# Reading an antibody interface on SpoIIAA

A methionine in a short loop between helices was the landmark of this site, offering a flexible, nonpolar side chain beside a patch of leucines. The target was stage II sporulation protein AA, an anti-sigma F factor antagonist from Streptomycetaceae, and the binder was an antibody Fv. All structures and binding effects came from calculation, and none was measured.

Target: MDLHEDGGLRIVRAEAELDWERSQAFAERIREAARADGARVVVDLSAAVFADSSTLHVLLEARRELADRGGRLVLAGPLGAGIRRLFDLTMTSGHFEFAADTAAARHALENGPPDHLAEREPRSPET

Starting Fv: VH: QVQLQQSGAELVKPGASVKISCKASGVTSNLFLMNWVKQRPGKGLEWIGQILLYFGNTNYNGKFKGKATLTADKSSSTAYMQLSSLSSEDSAVYFCARVSVSGKEFAFDYWGQGTSVTVSS VL: DIQMTQTTSSLSASLGDRVTISCRASQDIYKYLNWYQQKPDGTVKLLIYYTSKLESGVPSRFSGSGSGTDYSLTISNLEQEDIATYFCQQNLELPYTFGGGTKLEIK

Predicted structure:
Amino acid sequence: MDLHEDGGLRIVRAEAELDWERSQAFAERIREAARADGARVVVDLSAAVFADSSTLHVLLEARRELADRGGRLVLAGPLGAGIRRLFDLTMTSGHFEFAADTAAARHALENGPPDHLAEREPRSPET
Amino acid sequence: QVQLQQSGAELVKPGASVKISCKASGVTSNLFLMNWVKQRPGKGLEWIGQILLYFGNTNYNGKFKGKATLTADKSSSTAYMQLSSLSSEDSAVYFCARVSVSGKEFAFDYWGQGTSVTVSS
Amino acid sequence: DIQMTQTTSSLSASLGDRVTISCRASQDIYKYLNWYQQKPDGTVKLLIYYTSKLESGVPSRFSGSGSGTDYSLTISNLEQEDIATYFCQQNLELPYTFGGGTKLEIK
């Protein structure tokens, strides 16, 4: 996990396969990245091929905890089909801010929050 | 251990509405999806819709839009389904079922006991 | 919508038999196929998820297999407690859909 002292932006990269055990380890890395009030966290899902329902739980919990602390969570693509299915089955895309890749996520976070009126639904990266 | 306890049987007249409850106990978090399933004799099982308990967002089978309304009370871990404009075709057993949070590929790992709704003229 | 078909609606077998219940999808479901057991009292439980993975506490005499559009549930060494109706379900995409069920009776 790379951390920039300037700006406090942190990136957590998902492994290719997020089974139960790897989802718990992933949760811990996100929790650490989100510890500071106002933390800005990018979760990079671009390497992930497979995720199960426990991964959704981890992401929803992270969203809630960051919101409680005035922080921000951006999910970076591009999303593989297995990861897209995670959000399609649960209709949870509206709870997350998406970026096409980590560069776009950094740009969004460096330029402040997106236009919140125009960004009512998250934009999914192209797959 | 997780348990889903549903409200009791309902005998209602055509045109009325009914609201069925499903209370989850033994859960560690309210960040899960509750699903609703209809079972009529001879028609098998039909998925009605789902609700994400904590956030309240829903998705419906198109066949049940306008018929079923899903809500939740996250403080009591209870999901609700209201069925409106009841007719004889709505007589069925209705189940709630949870999507697994433990990585079972979104299978329904726990089911309520079912609630019988009988619509009589 | 993905249609799920269980051609056999009712099946009779003797204690100790091996029984196979078939389920067909109207399109490839990439092994996103679950099996549920409904006992005569109406209670429902998960048996098998993702085609072949046994739910915790399910006896090893239950097994699942398949790919593409064709799936099956096998019960070896049939026991009295296996009297139930068995439903397959696809969960590749919404709306989730179920097979019509196969009622298993023991002679």

Numbering ran sequentially along each chain, without an antibody numbering scheme. Each round was compared with the parent, the best design so far.

## The methionine loop and its surroundings

In round 1, heavy N59L/S102W with light L94W was predicted to destabilize the complex. Heavy W102 reached target A51, D52 and L86, while light W94 extended from target L89 to D88 and M91. However, heavy L59 only grazed M91, and the pose shifted, costing contacts with target L60, E61 and R64. Added bulk brought new contacts without a net gain.

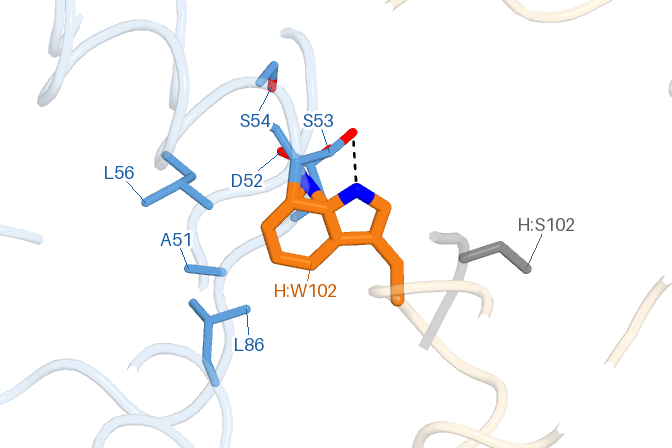
Heavy S102W near target A51, D52 and L86, with the old binder superposed on the new pose, the old side chain gray, the new one orange and target residues blue. These views use one predicted model apiece and draw its polar contacts as dashes; the text counts only contacts that most of the models share.

Round 2, heavy N59Y/S102Y with light L92A/Y96I, left predicted affinity essentially unchanged. Heavy Y59 kept the contact with target M91, and heavy Y102 settled against target W20. Light position 92 lost its backbone hydrogen bond to target R85, and position 96 its faint contact with L89. Gains and losses may have canceled.

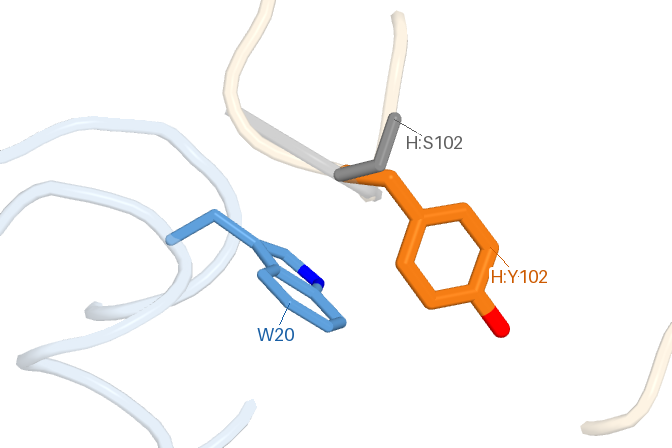
Heavy S102Y beside target W20.

## The target's R85 and L60 surfaces

Heavy L31Y/S100K with light N91R, in round 3, was strongly disfavored by the calculation. No reliable pose emerged, so only the parent's contacts offered clues. Heavy L31 had rested against target L60 and E61, while heavy S100 and light N91 made backbone hydrogen bonds to target S53 and R85, respectively. An arginine near R85 may have been repelled.

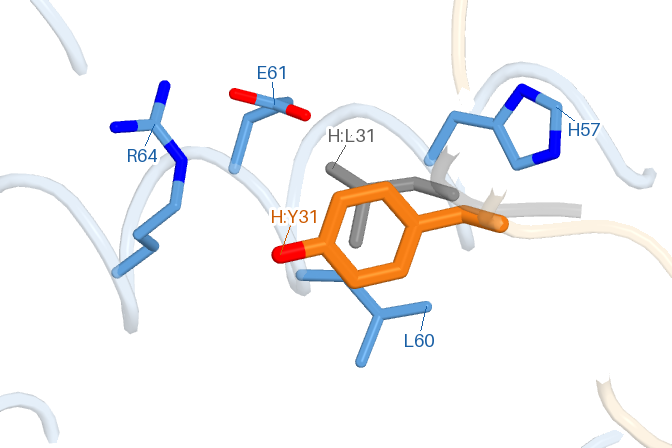
Heavy L31Y with target H57, L60, E61 and R64.

Predicted affinity fell sharply in round 4, with heavy Y54M/S102D and light Y32I/N91F. The placement was uncertain. In the parent, heavy Y54 lay against target R64 and light Y32 against R85. Aromatic rings pair well with arginine's flat, charged end, so losing them was one plausible cost.

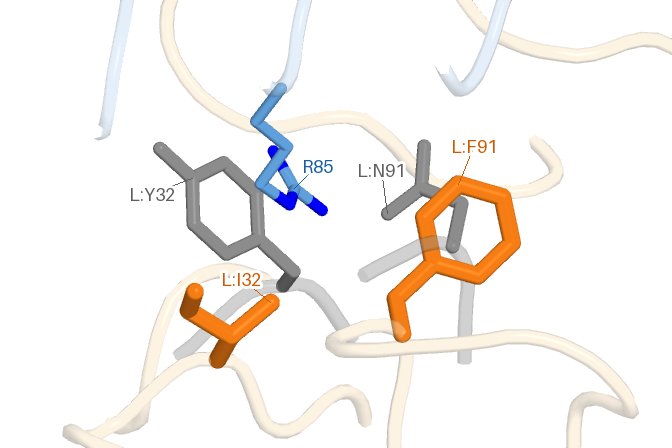
Light N91F and Y32I beside target R85.

Round 5 combined heavy S29N/Q50Y/N59I with light N91D and was predicted to destabilize the complex severely. The model could not settle on a pose. Heavy Q50 had hydrogen-bonded to the backbone of target L89, and a tyrosine probably could not reproduce that geometry. Placing an acid near target R85 did not rescue the combination.

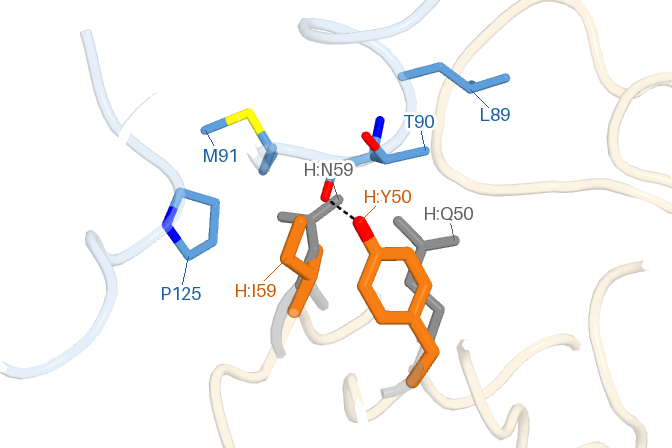
Heavy Q50Y and N59I with target L89, T90 and M91.

The calculation strongly disfavored round 6, heavy S29H/L52Q with light E93Y, and gave no dependable structure. Heavy S29 and light E93 had only skimmed the target, but heavy L52 had leaned on target L60. A polar amide may have suited that nonpolar surface poorly.

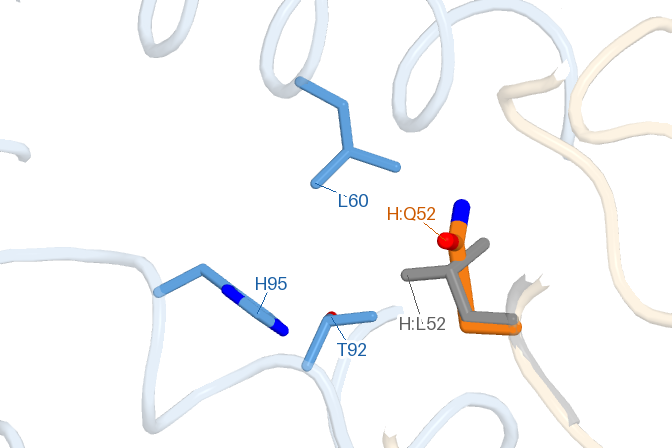
Heavy L52Q, overlaid on the parent's pose, near target L60, T92 and H95.

In round 7, heavy L31T/N59Y with light L92V/L94Y brought a large drop in predicted affinity. The pose was unresolved. Since heavy N59Y had appeared in the neutral round 2, suspicion fell more on the replaced leucines, which had met target L60 and E61 (heavy 31), R85 (light 92) and L89 (light 94).

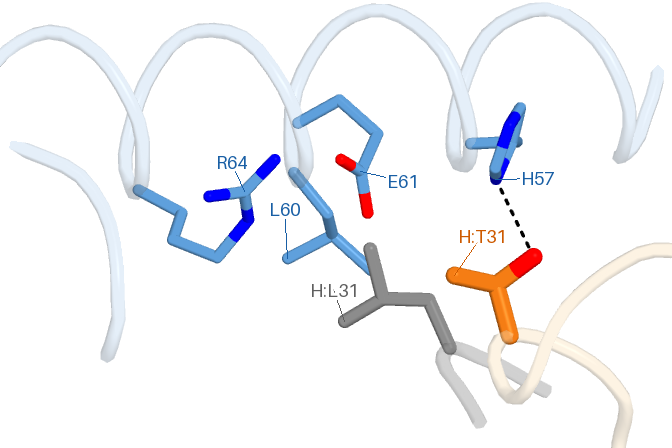
Heavy L31T with target H57, L60, E61 and R64.

## Heavy CDR3 and neighboring loops

Round 8, heavy S29Y/N59D/S100I with light Y32I, was disfavored by the calculation. Heavy Y29 gained contact with target H57, and heavy D59 stayed against M91. But heavy position 100 lost its backbone hydrogen bond to target S53, and light I32 scarcely reached R85. The pose shifted, and these losses may have outweighed the gains.

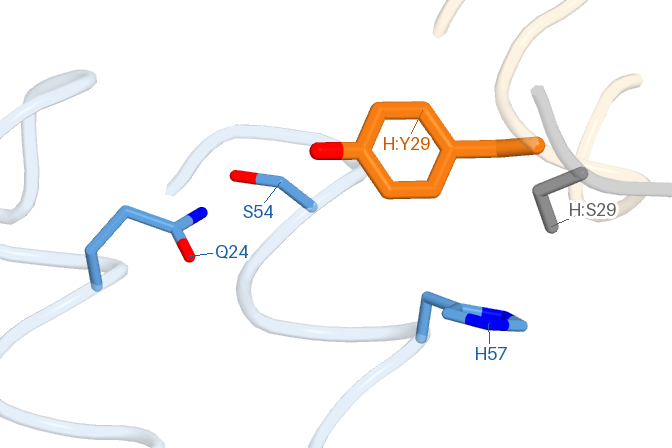
Heavy S29Y near target Q24, S54 and H57, with the old binder superposed on the new pose.

Predicted affinity fell in round 9, with heavy G103S/F106A and light L94M. Heavy F106 had covered target D52, S53, L86, L89 and T90, whereas alanine only brushed R85 and L89. Light M94 also loosened its hold on L89. In the shifted pose, heavy S103 hydrogen-bonded to the backbone of target A51, apparently too little to replace the nonpolar packing.

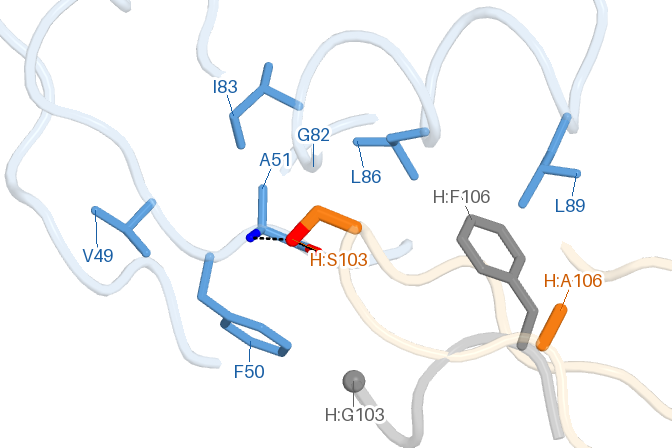
Heavy F106A and G103S near target A51, I83, L86 and L89, with the old binder superposed on the new pose.

Heavy L31F/S102F/G103F/F106W, in round 10, was predicted to destabilize the complex greatly. No trustworthy pose was found. Every substitution added bulk, and crowding was a possible cause, including where heavy F106 had already fitted against target L86 and L89.

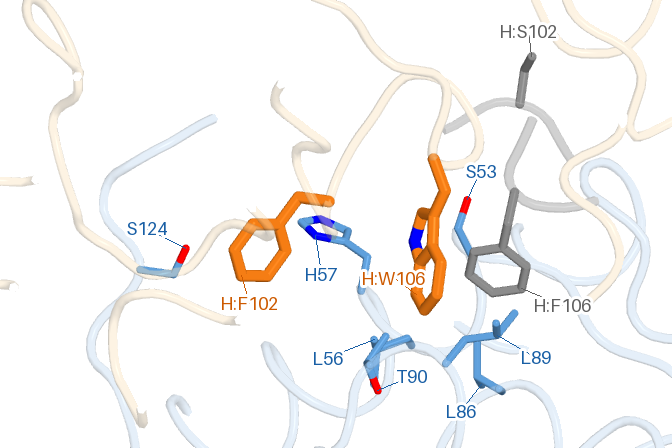
Heavy F106W and S102F with target S53, L56, H57, L86 and L89.

Round 11, heavy L31N/L52I/G103Y, lowered predicted affinity. Its geometry remained uncertain. Both of the parent's leucines had touched target L60, and heavy G103 had passed close to target D52, S53 and S54, where a tyrosine might have lacked room.

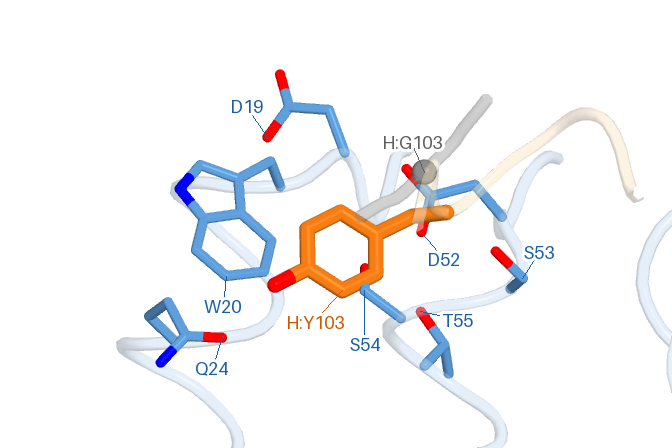
Heavy G103Y, overlaid on the parent's pose, near target D52, S53 and S54.

## Around the target's histidines

Heavy L33F/F55L with light L94F was strongly disfavored in round 12. These positions had contacted target T90, H95 and L89, respectively. Without a credible pose, the loss could not be traced to any one substitution.

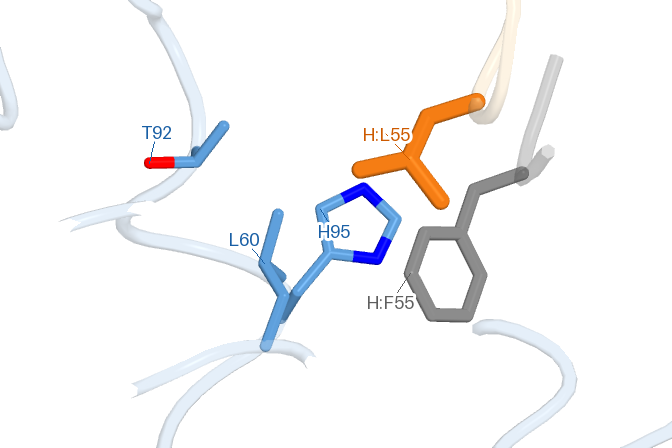
Heavy F55L with target L60, T92 and H95.

In round 13, heavy N57E/V101I/S102D/K104R raised predicted affinity and became the parent. Heavy E57 gave up hydrogen bonds to target H95 and the M91 backbone but lay against M91, as heavy Q50 now did. Heavy D102 hydrogen-bonded to target H57, a plausible benefit of pairing an acid with histidine. Heavy I101 lightly touched a broader surface, and heavy R104 made no lasting contact.

The pose shifted, shedding the same contacts with target L60, E61 and R64 as in rounds 1 and 8, so that loss alone did not explain those outcomes. S102D had also appeared in round 4, which showed why a substitution could not be judged from one combination.

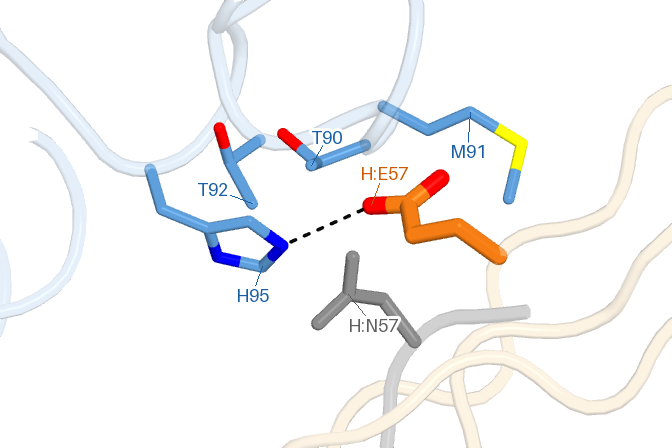
Heavy N57E with target T90, M91, T92 and H95.

Round 14 added heavy F55N and light Y32E/Y50V to the new parent, and predicted affinity fell steeply. No convincing pose remained. The substitutions removed aromatic rings from beside target H95, R85 and, more loosely, F50. A possible charge pair between light E32 and target R85 did not compensate.

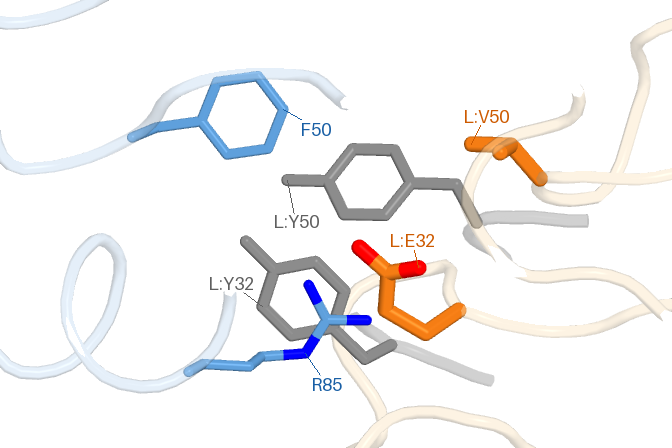
Light Y32E and Y50V with target F50 and R85.

Round 15, heavy L31M/F55L with light L92D, was predicted to stabilize the complex and was carried forward. Heavy M31 moved from target L60 to S53, L56 and H57, perhaps helped by its flexible, unbranched side chain. Heavy L55 touched both L60 and H95, heavy Y54 gained H57 and L60, and heavy E57 reached H95. Light D92 kept its backbone hydrogen bond to target R85 and brought a complementary charge. Heavy G103 and F106 lost contacts with target S53, but heavy E105 also left a potentially repulsive position near target D52. No substitution could be credited alone.

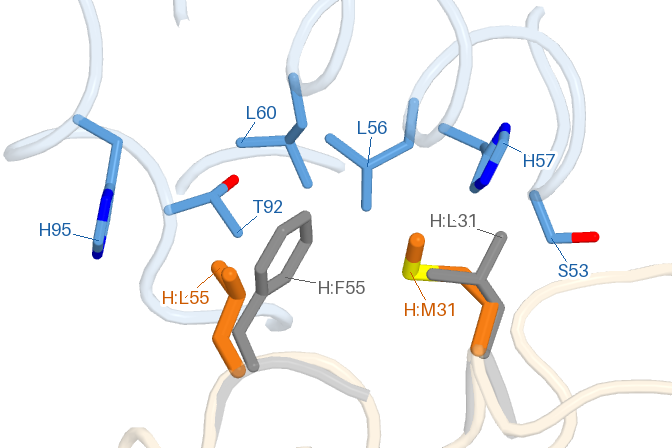
Heavy L31M and F55L near target S53, L56, H57, L60 and H95, with the old binder superposed on the new pose.

## The assembled interface

The round 15 design was best overall, with a confidently modelled interface and far higher predicted affinity than the start. It carried heavy L31M/F55L/N57E/V101I/S102D/K104R and light L92D.

Final Fv: VH: QVQLQQSGAELVKPGASVKISCKASGVTSNMFLMNWVKQRPGKGLEWIGQILLYLGETNYNGKFKGKATLTADKSSSTAYMQLSSLSSEDSAVYFCARVSIDGREFAFDYWGQGTSVTVSS VL: DIQMTQTTSSLSASLGDRVTISCRASQDIYKYLNWYQQKPDGTVKLLIYYTSKLESGVPSRFSGSGSGTDYSLTISNLEQEDIATYFCQQNDELPYTFGGGTKLEIK

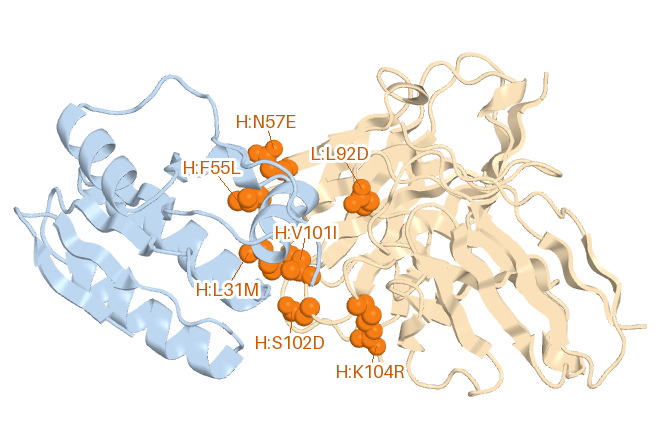
The final complex, with the target pale blue, the binder pale orange and side chains that differ from the start as orange spheres.

The predictions favored nonpolar cover for target L86, L89 and T90, supplied by phenylalanine at heavy 106, leucines at heavy 33 and light 94, and isoleucine at heavy 101. Methionine at heavy 31, tyrosine at heavy 54 and leucine at heavy 55 covered the surface from target L56 to L60.

Polar partners completed the favored interface. Heavy Q50 bonded to the backbone of target L89, and heavy E57 lay against M91 while bonding to H95. Heavy D102 ended up bonded to target S53, although near the like charge of D52. Target R85 was held by the ring of light Y32 and the backbones of light 91 and 92.

The predictions disfavored every combination that replaced heavy F106, light Y32, light N91 or light L94, or put an aromatic or small polar residue at heavy 31. Because substitutions always came in groups, these were cautions rather than rules for single positions.